# Designing a nanobody against a Comamonadaceae toxin

The target is the cytotoxic translational repressor of a toxin-antitoxin stability system from Comamonadaceae.

Target sequence: MAGGFRVVGRTDRFKKDFARLDAQQQQAVLECIRDLALNPIPTVRRYHCVSNKRPKVYSLDVFPNHSYKMTIQIEGSDVTLRRVGTHKSIDGNP

Starting nanobody: QVQLVESGGGLVQAGGSLRLSCAASGSISSIKVAGWYRQAPGKQRELVAAILSDGWAIYADSVKGRFTLSRDNAKNTVYLQMNSLKPEDTAVYYCNVYAGGDYWGQGTQVTVSS

Modelled complex:
């Protein structure tokens, strides 16, 4: 049961990923980011660990159809946004 | 209990400016995300701008360069400075705040005449 996170930063790659999205996709990503502040994170996001190394990396679904993912790294309650993109592009390099 | 009070809307000529304010009152946790959405008649609500806890502001393409979002954490208040207003900016503007819960303002009308 994870949630109640605070976004404290984002990677350069996230900035580039986000800038390439269209307006509807950017709105969906913002809604996904807002859900990080809920406790617990809604189950539709399928929040889960995708790397147990340091830092730990977690994934969330951006759309209900699971076509886009957002990845984050976590330190306590603080989150850094790592990547956003298609399922295929994210799974290869979260 | 949290309440959001929006102000600053109204009627303005194209090319003019307005500044919207959204003040959160009550027992509020730290604001994690705050922003503004708008809805014109017959259209879906759309994101205008949002600001994250680290100060990163995200803008809809249609308002980039014209609107500036800022926050005053000491006052739990979010501001939207709207410059170079166009008739297509006419809408009801809603404040949205995530701070332990998901809170919405009542809406404030912005009308831009040509």
């Amino acid at each position: 049961m994870a949630g109640g996170f605070r976004v404290v930063g984002r990677t350069d790659r996230f900035k580039k990923d986000f800038a390439r999205l269209d307006a509807q996709q950017q709105q969906a990503v913002l809604e996904c980011i807002r859900d990080l502040a809920l406790n617990p994170i809604p189950t539709v996001r399928r929040y889960h660990c995708v790397s147990n190394k340091r830092p730990k990396v977690y994934s969330l679904d951006v759309f209900p159809n699971h076509s886009y993912k957002m990845t984050i790294q976590i330190e306590g309650s603080d989150v850094t946004l790592r990547r956003v993109g298609t399922h295929k592009s994210i799974d290869g390099n979260p | 209990q949290v309440q959001l009070v929006e102000s600053g809307g109204g009627l303005v000529q194209a090319g003019g400016s307005l500044r919207l304010s959204c003040a959160a009152s009550g027992s509020i946790s730290s604001i994690k995300v705050a922003g503004w959405y708008r809805q014109a008649p017959g259209k879906q609500r759309e994101l205008v701008a949002a600001i994250l806890s680290d100060g990163w502001a995200i803008y809809a393409d249609s308002v980039k360069g014209r609107f500036t979002l800022s926050r005053d954490n000491a006052k739990n208040t979010v501001y939207l400075q709207m410059n170079s207003l166009k008739p297509e900016d006419t809408a009801v503007y809603y404040c949205n705040v995530y701070a332990g819960g998901d809170y919405w303002g009542q809406g404030t009308q912005v009308t831009v005449s040509s």

Numbering runs sequentially along each chain, not by an antibody scheme. The binder's CDR2 lies against target residues R6 to R10 and helical residues including F18, L30 and I33. Its CDR1, CDR3 and framework Y37 gather around target R34.

All structures and binding effects here come from computation, not measurement. Each design mutates the working design, the best so far.

## CDR2 and the surroundings of target R34

Binder S53 contacts target R6 and V7, and I58 rests on target L30. Is S to E at position 53 with I to K at 58 a gain, loss or wash? A predicted loss. No reliable pose emerges; lysine may suit the greasy L30 surface poorly.

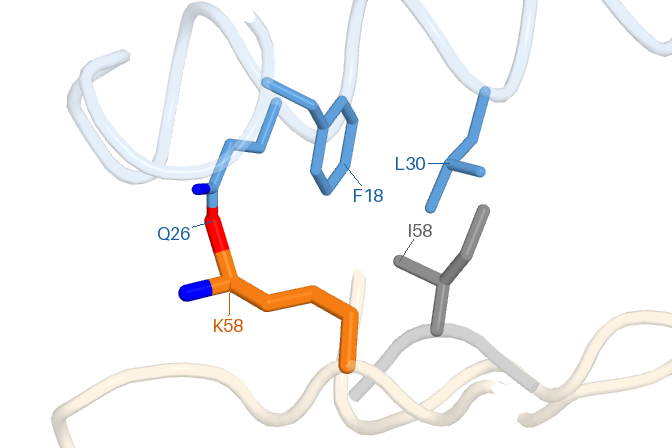
I to K at position 58 near target F18, Q26 and L30, with the old side chain gray, the new orange and the target blue. Throughout, dashed lines are the polar contacts of just the one model drawn; some don't hold up in repeat predictions, and the text doesn't count them.

Binder V33 touches target R34, while D54 pairs backbones with target V7 and salt-bridges target R10. Do V to I at position 33 and D to N at 54 undermine the working design? Yes, severely, in the prediction. The pose becomes uncertain, so neither mutation can be singled out.

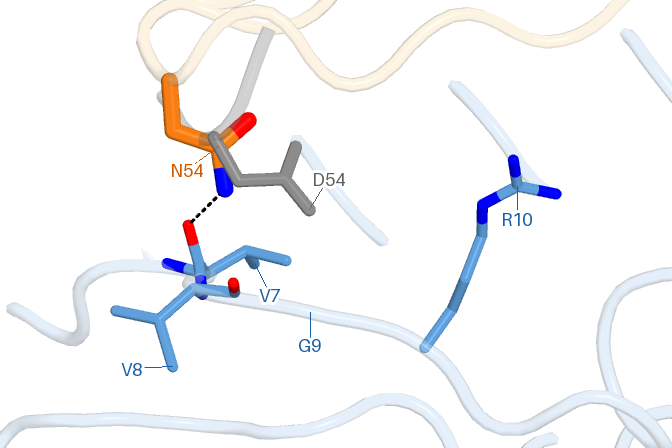
D to N at position 54 beside target V7 to R10.

Binder L52 meets target V7 and I33, and Y98 covers target R34, A37 and L38. Do L to Y at position 52 and Y to M at 98 make the binder stickier? No, far less sticky, as modelled. Without a trustworthy pose, the cause stays open.

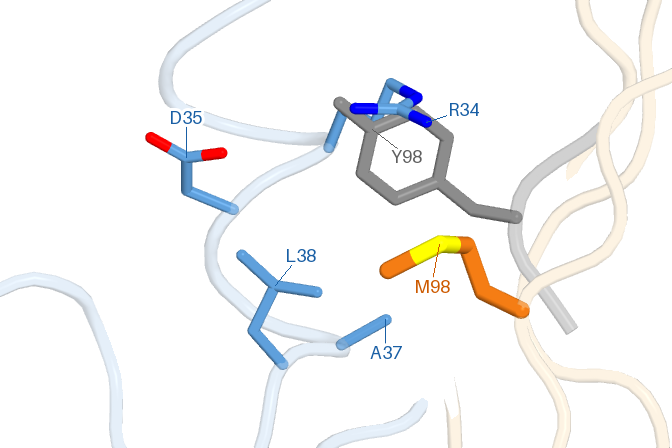
Y to M at position 98 near target R34, A37 and L38.

What is the effect of V to A at position 33, against target R34, and L to Q at 52, against target V7 and I33? Strongly negative, by prediction. No dependable pose forms, perhaps because both mutations remove hydrophobic surface.

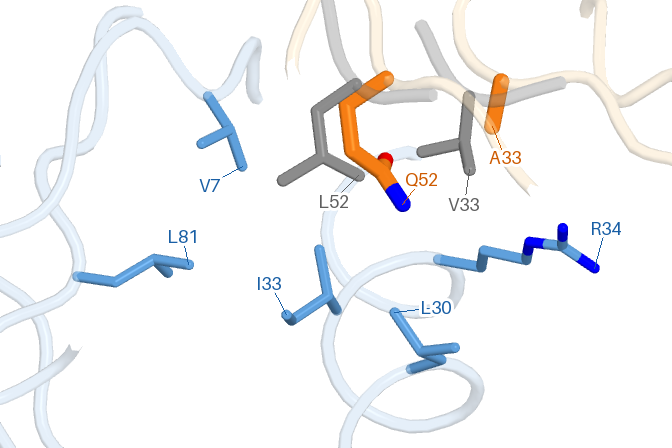
L to Q at position 52 and V to A at 33 near target V7, I33 and R34.

Binder V33 and Y98 both lean on target R34. Is binding worse or better with V to D at position 33 and Y to R at 98? Much better, the model says, and this becomes the working design. D33 salt-bridges target R34 and R98 salt-bridges target D35, while binder Y37 gains a hydrogen bond to target E31. These pairings probably outweigh R98's closeness to the like-charged R34 and the loss of binder D54's bridge to target R10.

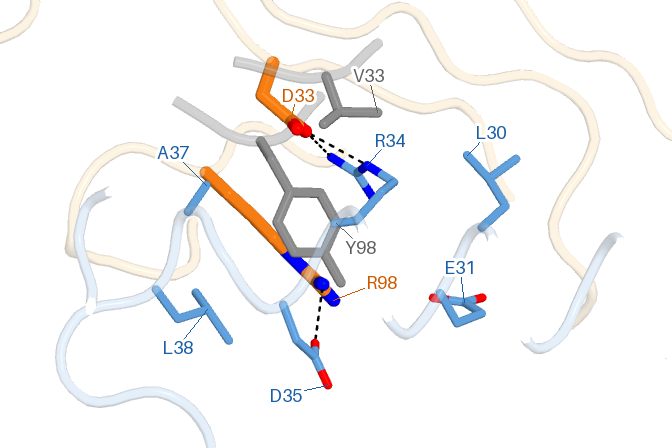
Y to R at position 98 and V to D at 33 around target R34 and D35.

## CDR3 and the end of the target helix

Binder N96 hydrogen-bonds to target R34, and G100 bonds backbone to backbone with target A37 and N39. Do N to L at position 96 and G to A at 100 improve binding? No, predicted binding is far worse. No convincing pose remains; leucine cannot make asparagine's side-chain bonds, and alanine may constrain the loop.

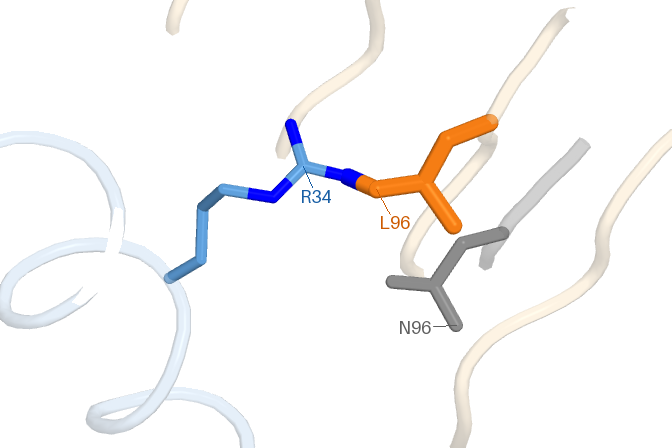
N to L at position 96 beside target R34.

Binder R98 bridges to target D35, and D102 touches target L38. Gain, loss or wash for R to L at position 98 with D to E at 102? A large computed loss. L98 packs against target R34, A37 and L38, but E102 only grazes L38. Packing apparently cannot replace the salt bridge.

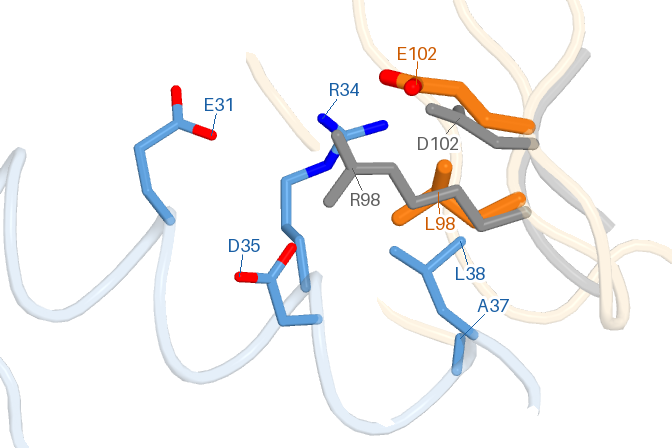
R to L at position 98 and D to E at 102 near target D35 and L38.

Binder G101 skims target L38, which D102 contacts. Do G to H at position 101 and D to F at 102 undermine the interface? Yes, badly, as modelled. F102 meets target R34 and L38, but H101 finds no lasting partner. Binder Y37 loses target E31, which may contribute.

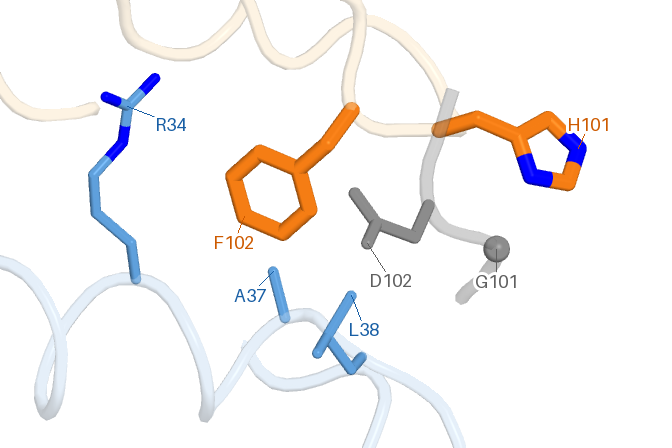
D to F at position 102 and G to H at 101 near target R34 and L38.

Binder A34 brushes target R34, and S53 rests against target R6. Do A to D at position 34 and S to L at 53 make it stickier? No, less sticky, by prediction. Both keep similar contacts, and D34 forms no salt bridge, so it may carry an uncompensated charge.

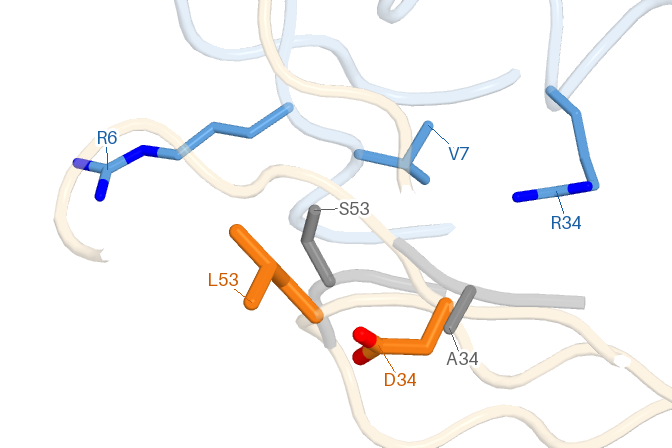
S to L at position 53 and A to D at 34 near target R6 and R34.

Binder R98 pairs with target D35, and G101 lies at the edge of target L38. What is the effect of R to W at position 98 with G to I at 101? Very negative, computationally. The pose is unresolved; tryptophan cannot keep the charge pair, and added bulk may crowd the loop.

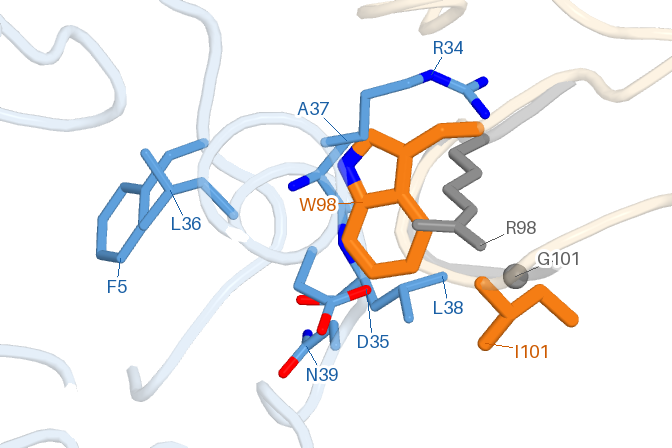
R to W at position 98 and G to I at 101, laid onto the earlier pose near target D35 and L38.

## Across the three loops

Binder G35 barely reaches target R34, and L52 contacts target I33. Is binding worse or better with G to S at position 35 and L to F at 52? Worse, in the model. S35 hydrogen-bonds to target R34, and F52 spans target V7, I33 and R34. Binder W56 loses target F14 and F18, but the contacts do not settle the cause.

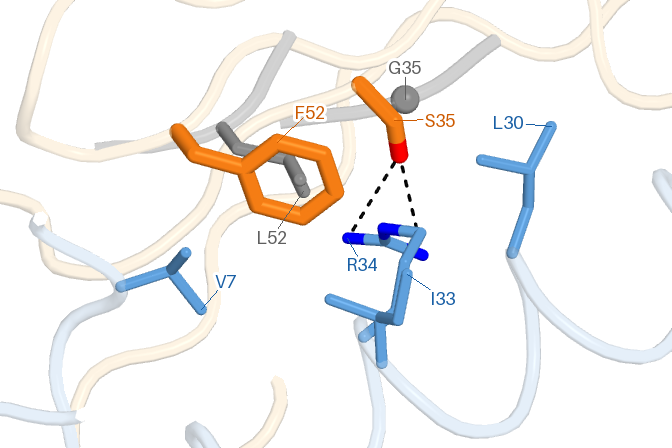
L to F at position 52 and G to S at 35 near target V7, I33 and R34.

Binder D54 lies along target V7 and V8, and R98 engages target D35. Do D to M at position 54 and R to W at 98 improve binding? No, it is expected to be much worse. Again a design with W98 has no reliable pose, though methionine may share the blame.

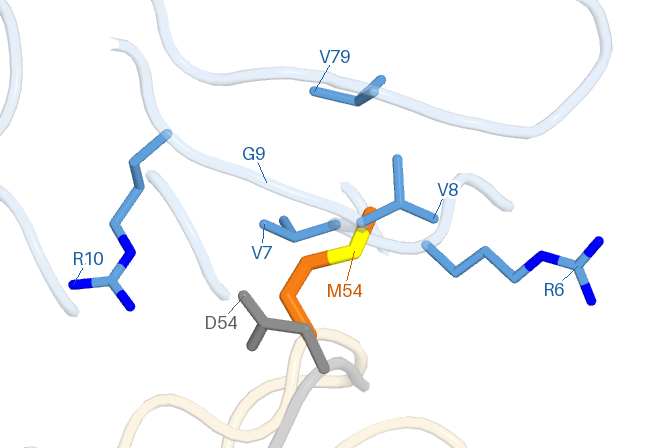
D to M at position 54, laid onto the earlier pose beside target V7 and V8.

Binder G35 and G101 lightly touch target R34 and L38, respectively. Are G to N at position 35 and G to E at 101 a gain, loss or wash? A heavy predicted loss. N35 hydrogen-bonds to target R34 and E101 stays peripheral, but binder D33 loses its salt bridge. Filling position 35 may disturb the arginine's other partners.

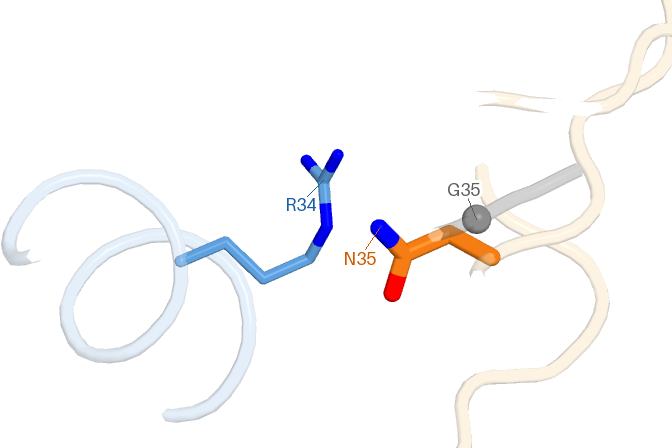
G to N at position 35 beside target R34.

Binder S53 touches target R6, and I58 touches target L30. Do S to G at position 53 and I to L at 58 undermine binding? No, the design is predicted to keep pace, and the working design stays. G53 makes only faint contact, while L58 adds target F18, so the effects may cancel.

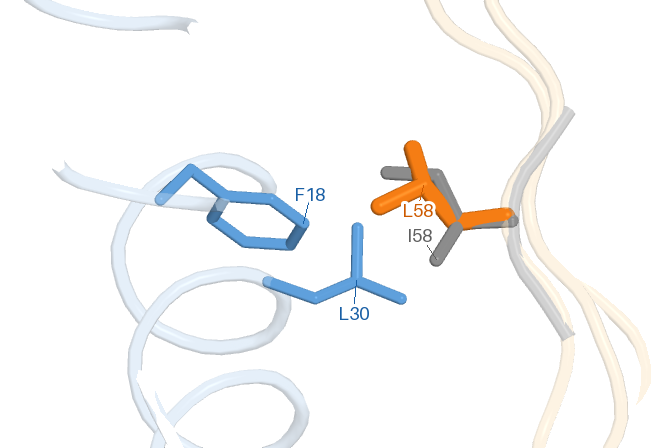
I to L at position 58 near target F18 and L30.

Binder G35 grazes target R34, and L52 leans on target I33. Do G to Y at position 35 and L to N at 52 make it stickier? No, far less sticky, as computed. The binder shifts: Y35 meets target R34, N52 bonds to target V7's backbone, and binder D33's salt bridge breaks. Crowding and lost hydrophobic packing are plausible causes.

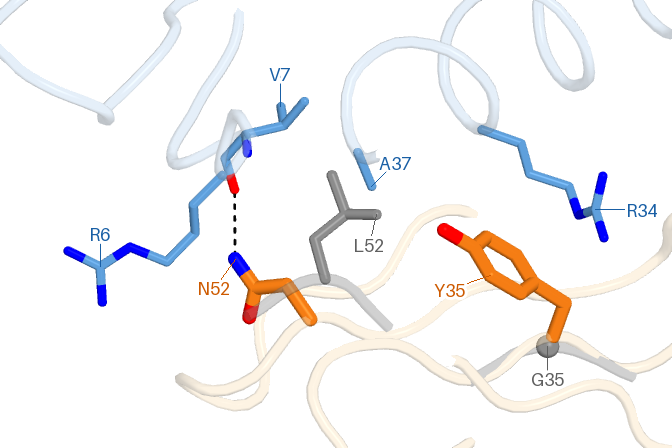
L to N at position 52 and G to Y at 35 near target V7 and R34, with the old binder laid onto the new pose.

## CDR2 and target L30

Binder A50 sits against target L30, and A99 skims target A37. What is the effect of A to W at position 50 with A to D at 99? Negative, by prediction. W50 contacts target R34 instead of L30, and D99 hardly engages. The ring may be too large here.

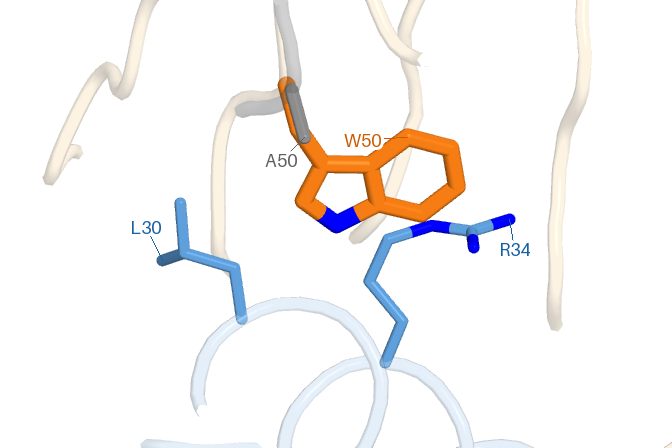
A to W at position 50 near target L30 and R34.

Is binding worse or better with A to D at position 50, against target L30, and S to Q at 53, against target R6? Much worse, as modelled. Q53 keeps that contact, and D50 gains a salt bridge to target R34. Burying a charge beside L30 may cost more than the bridge returns.

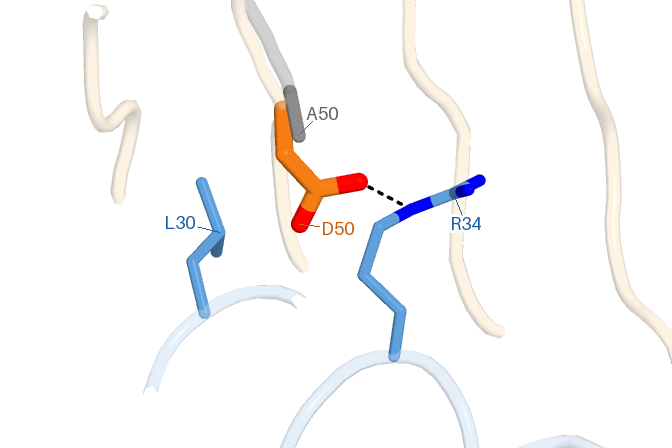
A to D at position 50 near target L30 and R34.

Binder R98 bridges to target D35, and G100 bonds to target A37 and N39. Do R to T at position 98 and G to S at 100 improve binding? No, predicted binding falls sharply. T98 contacts only target A37, S100 loses its hold, and binder D33's salt bridge disappears, suggesting these polar contacts support one another.

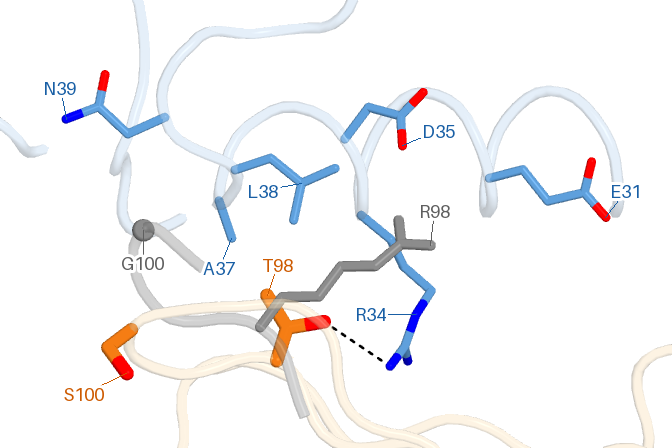
R to T at position 98 and G to S at 100 near target D35, A37 and N39.

Binder L52 touches target I33, and I58 touches target L30. Gain, loss or wash for L to F at position 52 with I to F at 58? A predicted gain, and the new working design. F52 covers target V7, L30, I33 and R34, while F58 reaches target F18, Q26 and L30. Binder W56 again loses target F18, but F58 now covers it. That, or keeping G35, may explain why F52 fares better here than alongside S35.

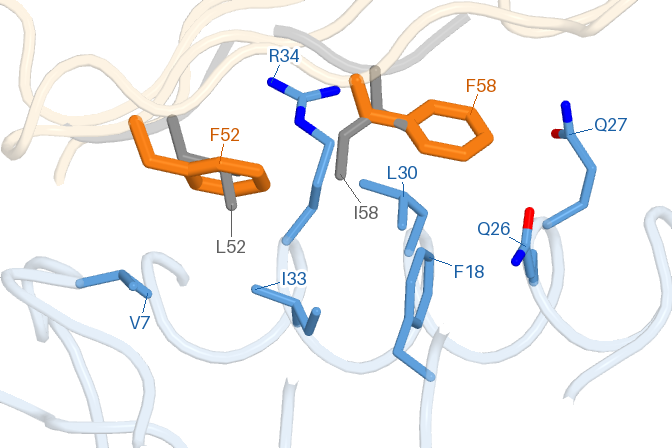
L to F at position 52 and I to F at 58 near target F18, L30 and I33.

## What this target wants

The best design overall carries D33, F52, F58 and R98, and is predicted to bind far better than the start.

Final sequence: QVQLVESGGGLVQAGGSLRLSCAASGSISSIKDAGWYRQAPGKQRELVAAIFSDGWAFYADSVKGRFTLSRDNAKNTVYLQMNSLKPEDTAVYYCNVRAGGDYWGQGTQVTVSS

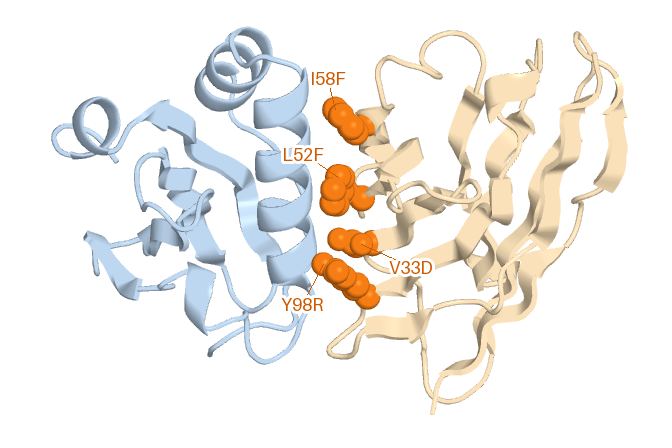
The final complex, with the target pale blue, the binder pale orange and the mutated side chains as orange spheres.

The predictions favor a polar network around target R34: an acid at binder position 33, hydrogen bonds from binder Y37 and N96, and arginine at 98 to reach target D35. They favor phenylalanines together at binder positions 52 and 58, covering target V7, F18, L30 and I33. Backbone bonds hold the edges, from CDR2 to target V7 and from binder G100 to target A37 and N39.

Because mutations came in pairs, individual effects remain inferences. Still, the predictions favor keeping binder D54, A50 and the glycines at 35, 100 and 101. They argue against polar residues at 52, charges beside target L30, and new bonds to target R34 that displace its existing partners.